# Minibinder substitutions against a Pontibacillus general stress protein

The binder covers a patch of loops and helix on a general stress protein from Pontibacillus. A proline, an isoleucine and a tryptophan make part of this surface greasy, while serines, histidines and an arginine make the rest polar.

Target sequence: MAVTLLQNYNELKEKLAQHERVMLFKHSLTCPISSGAKEAYENYSSETETPMFMLNIQESREFSNKVAEEFGVKHESPQVLLFNGDKVTWNTSHWHIKEGALAKADQ

Starting binder, 76 residues: GGVEEMLARLIRDDAAFERVKRRGERRARRLSADARELARLLIATVRNIRAGRMDEDDIEAALVTIRDKRRIVRNQ

Predicted complex (target, then binder):
């Protein structure tokens, strides 16, 4: 499935209400580590039925910060969060964002 | 720490940075995949900081990653 860019926190809330399970990727537009993470995230999206979303941190700083505040998860850049319902049940960051890690967390 | 001091030196000292790049090029075929990735990351990080393209989050991510990769390479 294709990765969908979310523009604001309200869009994320709508997706969390529509799906039992969601991944969100916080991508840094200016960090080379995040380019590799984005590739892994996009590659994994074609192997799962879990809805996968992203935001671009530099374009949506308020959105990115609100995710950390509302769900009580330390902000990292880049970062992937796995939601089950309205709770983050797993996250990883930086060079740990790899297809295998995403697949294992998504079980 | 050590990685912050190394990056600061490479950012301000063109000759030191050129020596690091040339050493990496000479040794590229003998380096492990992890060591080559570390070298590329280090070079890209210095270039991006000099160009003003990295925010505080990016710098922190680079520091963490370089530190972790150096540990992996040292243990090989």
């Amino acid at each position: 499935m294709a990765v969908t860019l979310l523009q604001n926190y309200n869009e994320l809330k709508e997706k969390l209400a529509q799906h039992e399970r969601v991944m969100l990727f916080k991508h840094s537009l200016t960090c080379p580590i995040s380019s590799g993470a984005k590739e892994a995230y996009e590659n994994y999206s074609s192997e799962t039925e879990t809805p996968m979303f992203m935001l671009n941190i530099q374009e949506s700083r308020e959105f990115s910060n609100k995710v950390a505040e509302e769900f009580g998860v330390k902000h990292e850049s880049p970062q992937v969060l796995l939601f089950n319902g309205d709770k983050v049940t797993w996250n990883t960051s930086h060079w740990h964002i790899k297809e295998g890690a995403l697949a294992k967390a998504d079980q | 720490g050590g990685v912050e001091e190394m990056l600061a030196r490479l950012i301000r000292d063109d000759a030191a940075f050129e020596r690091v790049k040339r050493r990496g090029e000479r040794r590229a075929r003998r380096l492990s995949a992890d060591a080559r990735e570390l070298a590329r990351l280090l070079i890209a990080t210095v270039r991006n900081i000099r160009a003003g393209r990295m925010d505080e989050d990016d710098i922190e991510a680079a520091l963490v990653t370089i530190r972790d990769k150096r540990r992996i390479v040292r243990n090989q």

All structures and binding changes described here come from computation, not from measurement.

In the starting model, binder helix 3 lies against the target's Pro32 and Ile33. Helix 4 runs from the polar region to the target's His94 and Trp95. Substitutions always refer to the binder. Each mutant is built on and compared with the reference, the best design so far, which is initially the starting binder.

## L41V + A62W

Binder Leu41 in helix 3 packs against the target's Ile33, which Ala62 in helix 4 only grazes. The pair is predicted to impair binding and is dropped. No reliable placement emerges; valine may fall short of Ile33, or tryptophan may crowd it.

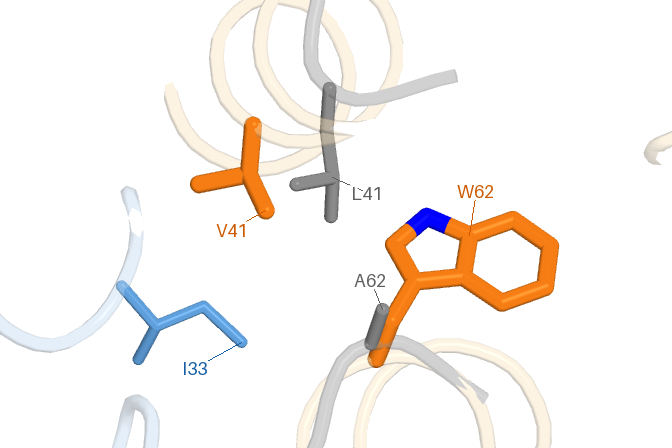
L41V + A62W beside Ile33, with old side chains gray, new ones orange and target residues blue. Only one of the repeated predictions is pictured each time, with dashes for its possible hydrogen bonds; only those that persist from model to model count as bonds in the text.

## N48Y + R53Q + D68L

Binder Asn48 brushes the target's Thr30 and Pro32, and loop residue Arg53 brushes Thr30. Binder Asp68 packs against and hydrogen-bonds to the target's Trp95. The modelled interaction gets weaker, so the reference stays. The complex is too uncertain to assign blame, though leucine cannot make aspartate's hydrogen bond.

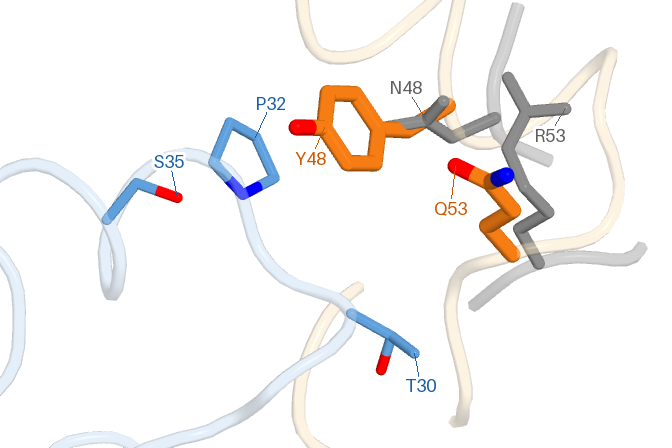
N48Y and R53Q with target Thr30, Pro32 and Ser35.

## L41F + D58E + I72A

Binder Leu41 rests on target Ile33, and Ile72 on target Trp95. Asp58 in helix 4 hydrogen-bonds to the target's Ser28 and Thr30 and packs against Thr30 and Cys31. These substitutions are predicted to impair binding and are discarded. Without a dependable model, altered packing and a displaced carboxylate both remain plausible causes.

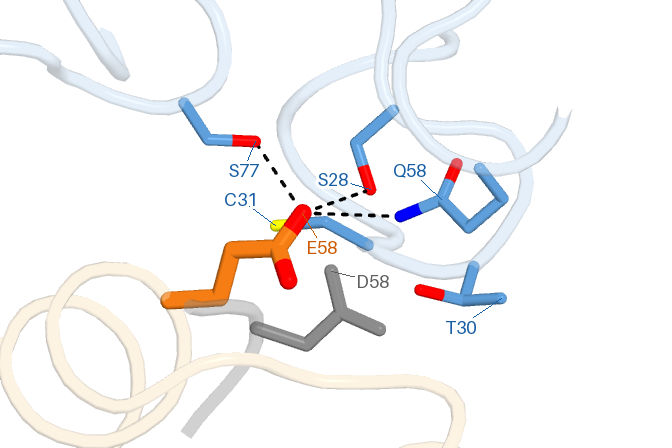
D58E with target Ser28, Thr30 and Cys31.

## D58E + T65S

The lengthening of binder Asp58, partner of target Ser28 and Thr30, is now paired with a trim of Thr65, which contacts target Ile33 and Trp95. Predicted binding weakens, and neither is kept. The binder finds no clear position. Glutamate may overshoot its partners, while serine lacks threonine's methyl group for packing.

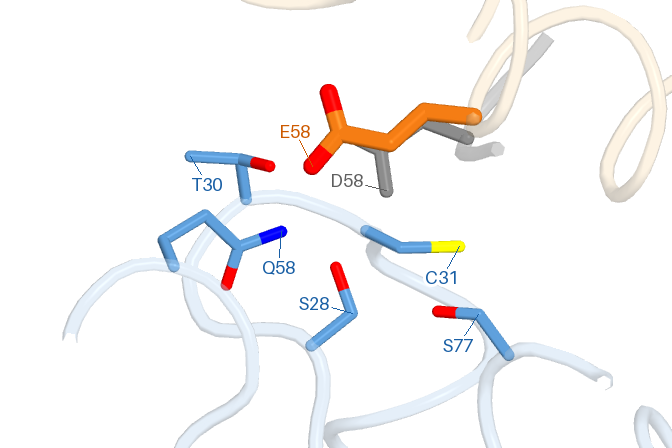
D58E overlaid on the reference pose, near target Ser28, Thr30 and Cys31.

## N48K + A51S + T65L

In the binder, Asn48 skims target Thr30 and Pro32, Ala51 has no lasting contact, and Thr65 sits against target Ile33 and Trp95. The modelled interaction gets weaker and the mutant is set aside. Its placement is uncertain, so crowding by lysine or leucine is only a guess.

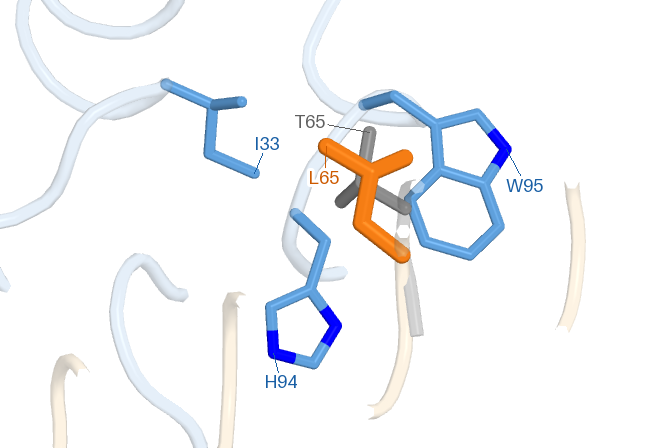
T65L with target Ile33, His94 and Trp95.

## R47E

Binder Arg47 in helix 3 makes no persistent contact with the target. Reversing its charge is predicted to impair binding, so arginine stays. No trustworthy complex results, which the contacts do not explain.

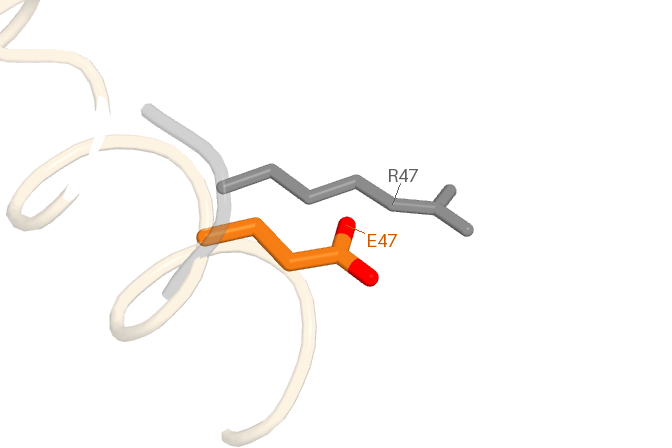
R47E, with no target residue close enough to draw.

## D68I

Binder Asp68 in helix 4 both hydrogen-bonds to and packs against the target's Trp95. With isoleucine the modelled interaction gets weaker, and the reference is unchanged. The binder no longer settles into a convincing position. Since this substitution stands alone, it suggests that a greasy side chain cannot replace the polar contact here.

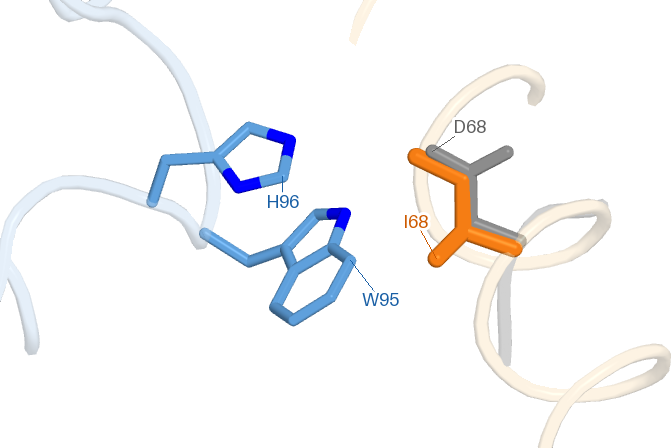
D68I overlaid on the reference pose, beside target Trp95 and His96.

## A44K + D58K

Binder Ala44 lies against target Pro32, and Asp58 hydrogen-bonds to target Ser28 and Thr30. The two lysines are predicted to impair binding and are not retained. The arrangement of the chains becomes unreliable. Lysine may be too long for either site, and its amine cannot accept hydrogen bonds as a carboxylate does.

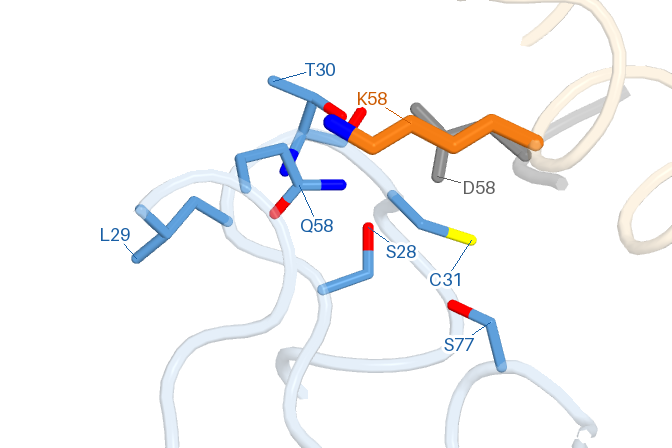
D58K overlaid on the reference pose, near target Ser28, Thr30 and Cys31.

## T45S + N48A + K69F

In binder helix 3, Thr45 has no steady contact and Asn48 lightly touches target Thr30 and Pro32. Lys69 in helix 4 packs against target Trp95. The modelled interaction gets much stronger, and this mutant becomes the reference.

Ala48 now packs against the target's Pro32, Ser45 grazes Pro32 and Ile33, and Phe69 has no lasting contact. Binder Asp34 and Leu38 gain packing on Trp95, while Thr65 loses its packing on Ile33 and Trp95, and Asp58 its packing on Thr30. Smaller side chains may let helix 3 sit closer, but no single substitution can be credited.

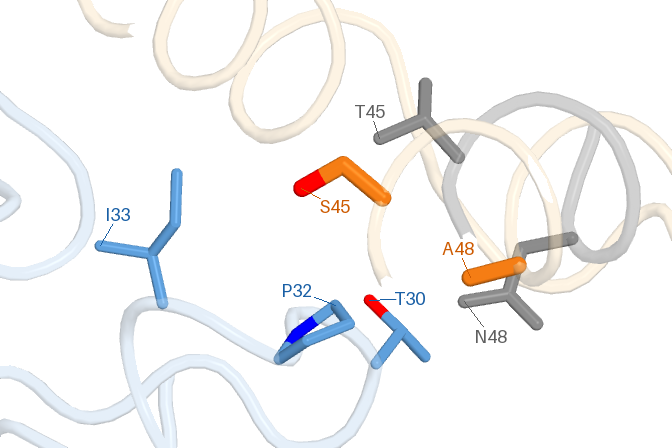
N48A and T45S with target Thr30, Pro32 and Ile33.

## L38Q

Binder Leu38 in helix 3 packs against the target's Trp95. Glutamine is predicted to impair binding, so leucine remains. Gln38 still reaches the ring and binder Thr65 regains it, but binder Asp34 loses it and Glu37 loses a salt bridge to target Lys98. An amide probably suits the aromatic surface less well than a hydrocarbon.

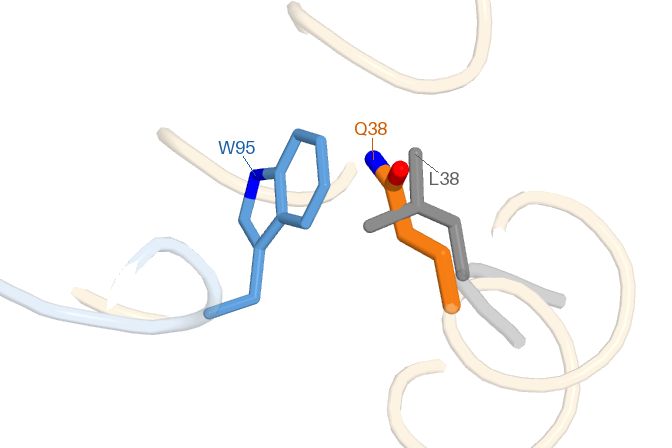
L38Q beside target Trp95.

## D55Y + D57H

Binder Asp55 and Asp57 both form salt bridges with target Arg61. Asp55 also hydrogen-bonds to the target's Gln58, while Asp57 hydrogen-bonds to its His75 and packs on its Ser77. The modelled interaction gets weaker, and both aspartates stay.

Tyr55 merely brushes target Thr30, and His57 packs on His75. Binder Glu60 gains a salt bridge to target Lys74, but binder Met54 leaves Pro32. Losing the charge pairing with Arg61 is the likeliest cost.

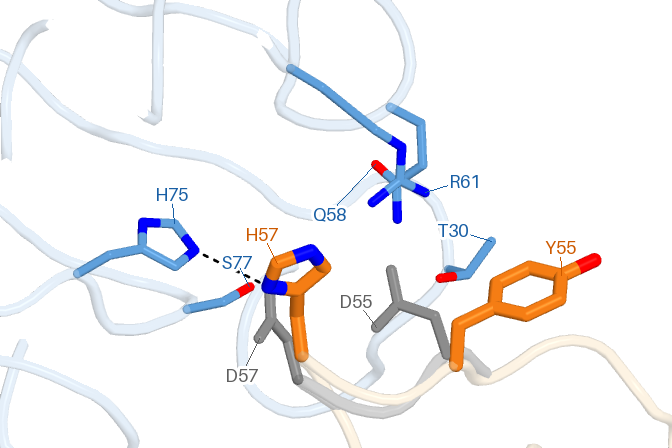
D55Y + D57H with target Thr30, Gln58, Arg61, His75 and Ser77.

## L38E

Binder Leu38, against target Trp95, is changed to an acid. This is predicted to impair binding severely and is discarded. No credible complex remains. Together with glutamine, the result suggests that this site prefers a nonpolar side chain and tolerates a negative charge especially poorly.

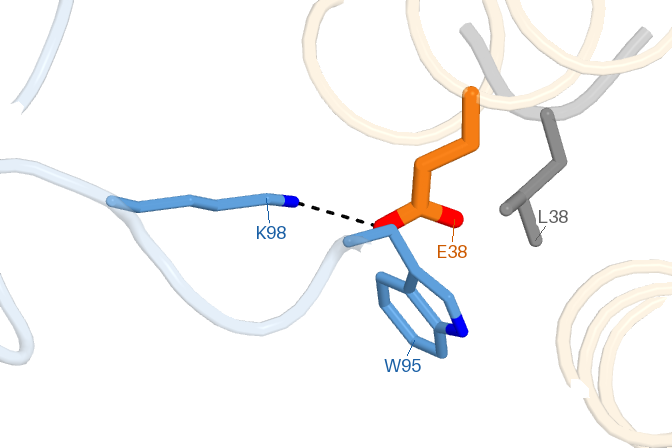
L38E with target Trp95 and Lys98.

## E37L

Binder Glu37 in helix 3 forms a salt bridge with the target's Lys98. Leucine is predicted to improve binding and joins the reference. It only grazes target Trp95 and Lys98, and binder Ala61 loses its packing on target His94. The contacts explain little, though exposed salt bridges are often worth little and leucine favors helices.

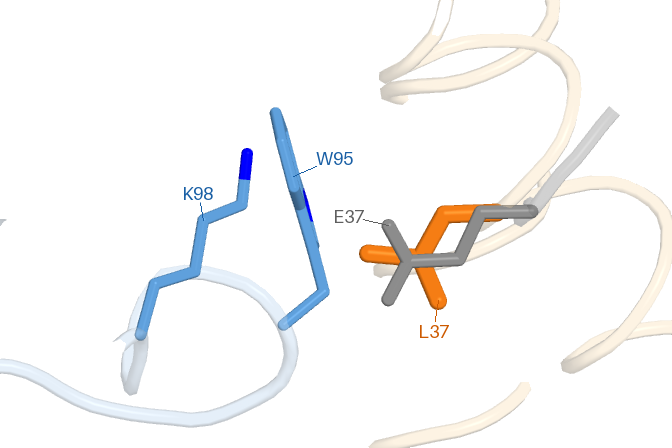
E37L with target Trp95 and Lys98.

## S45L + T65L + I72V

Binder Ser45 skims target Pro32 and Ile33, Thr65 skims Ile33, and Ile72 packs against target Trp95. The modelled interaction gets weaker, and none is carried forward.

Leu45 packs on Pro32, Leu65 on Ile33 and Val72 on Trp95, while binder Asp55 gains packing on target Thr30. However, binder Ala48 and Met54 come off Pro32, and Asp58 loses its hydrogen bond to target Ser28. The added bulk may wedge the surfaces apart.

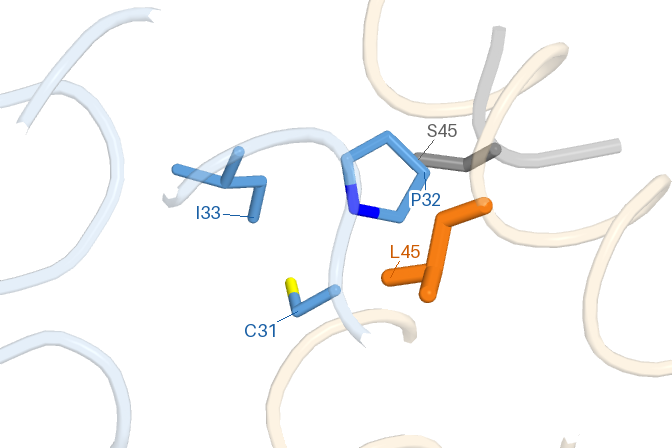
S45L with target Cys31, Pro32 and Ile33.

## A28R + T65V

Binder Ala28 in helix 2 has no stable target contact, and Thr65 just reaches target Ile33. Together the substitutions are predicted to improve binding, and both enter the reference. Val65 packs against Ile33, while Arg28 still has no steady partner. Swapping a hydroxyl for a methyl without added bulk plausibly suits Ile33, although valine is not tested alone.

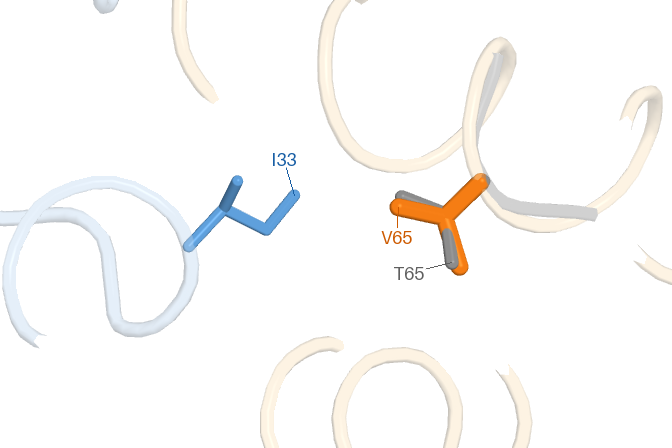
T65V beside target Ile33.

## A61D

Binder Ala61 in helix 4 lightly touches the target's Cys31, Ile33, Ser77 and His94. With aspartate the modelled interaction gets far weaker, so alanine stays. Asp61 packs against Cys31, Ile33 and His94 and hydrogen-bonds to His94. Burying a charge in this tight, partly greasy spot probably costs more than those contacts return.

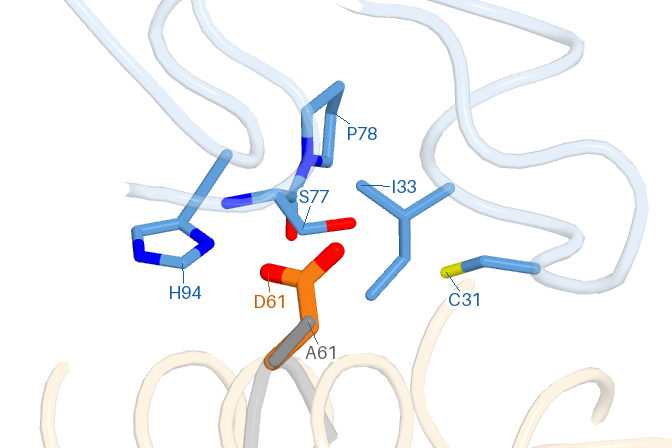
A61D with target Cys31, Ile33, Ser77 and His94.

## L37V

Binder Leu37 makes glancing contact with target Trp95 and Lys98. Valine is predicted to impair binding, and leucine is retained. Val37 has no steady contact. Its shorter reach and lower helix propensity may both matter, so nonpolar character alone seems insufficient.

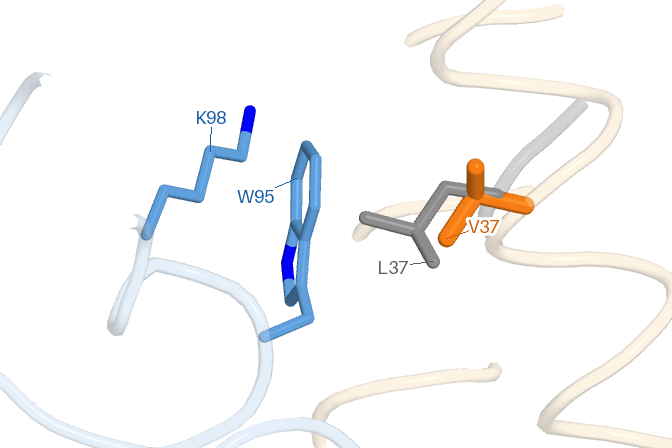
L37V with target Trp95 and Lys98.

## I11V + L42I

Neither binder Ile11 in helix 1 nor Leu42 in helix 3 holds a contact with the target. The modelled interaction gets stronger, and both substitutions are kept. The new residues also lack steady contacts, so the interface offers no explanation; a change in the binder's internal packing is possible.

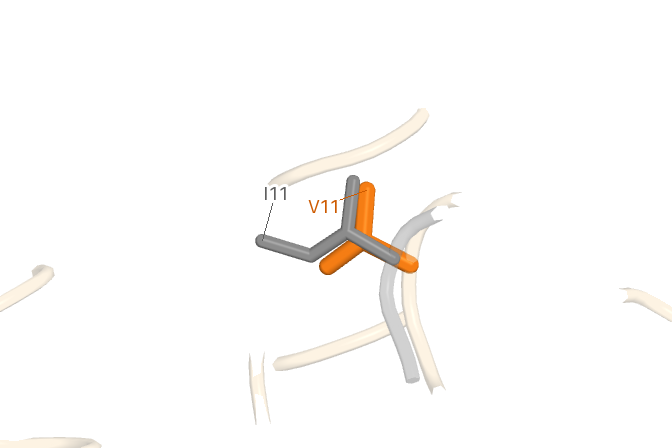
I11V, with no target residue close enough to draw.

## The resulting design

The best design overall carries I11V + A28R + E37L + L42I + T45S + N48A + T65V + K69F. It is predicted to bind far better than the starting binder, with a confidently modelled interface.

Final sequence: GGVEEMLARLVRDDAAFERVKRRGERRRRRLSADARLLARLIIASVRAIRAGRMDEDDIEAALVVIRDFRRIVRNQ

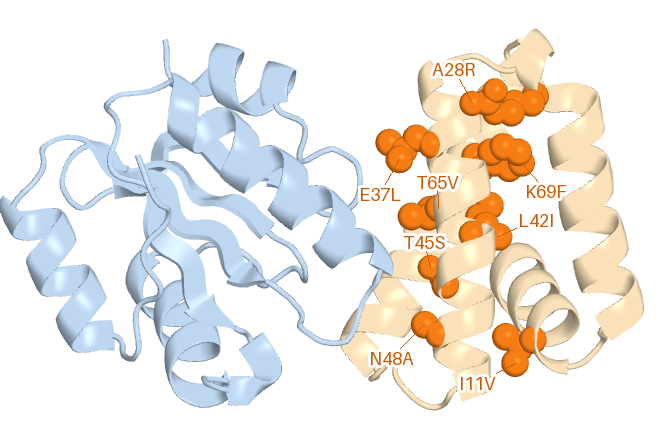
The whole final complex, with the target pale blue, the binder pale orange and side chains that differ from the start as orange spheres.

## What this target wants from a binder

At the polar region, the predictions favor keeping the binder's short acids. Asp55 and Asp57 pair with target Arg61, and Asp58 hydrogen-bonds to target Ser28 and Thr30. Every mutant replacing them fares worse, though always with more than one substitution.

Around the target's Pro32 and Ile33, the models favor closely fitting nonpolar residues: binder Ala44 and Ala48 on the proline, Leu41 and Val65 on the isoleucine. Binder Ala61 and Val64 cover target His94.

The target's Trp95 is best served in the models by binder Leu38 and Ile72 for packing and Asp68 for a hydrogen bond. Binder Asp34 also packs there and pairs with target Lys98. Nearby, at binder position 37, leucine is favored over glutamate and valine.

The predictions argue most strongly against an acid at binder position 38 or 61. They also disfavor glutamine at 38, isoleucine at 68 and glutamate at 47 and, on the less direct evidence of combined substitutions, extra bulk at 44, 45, 48 and 65.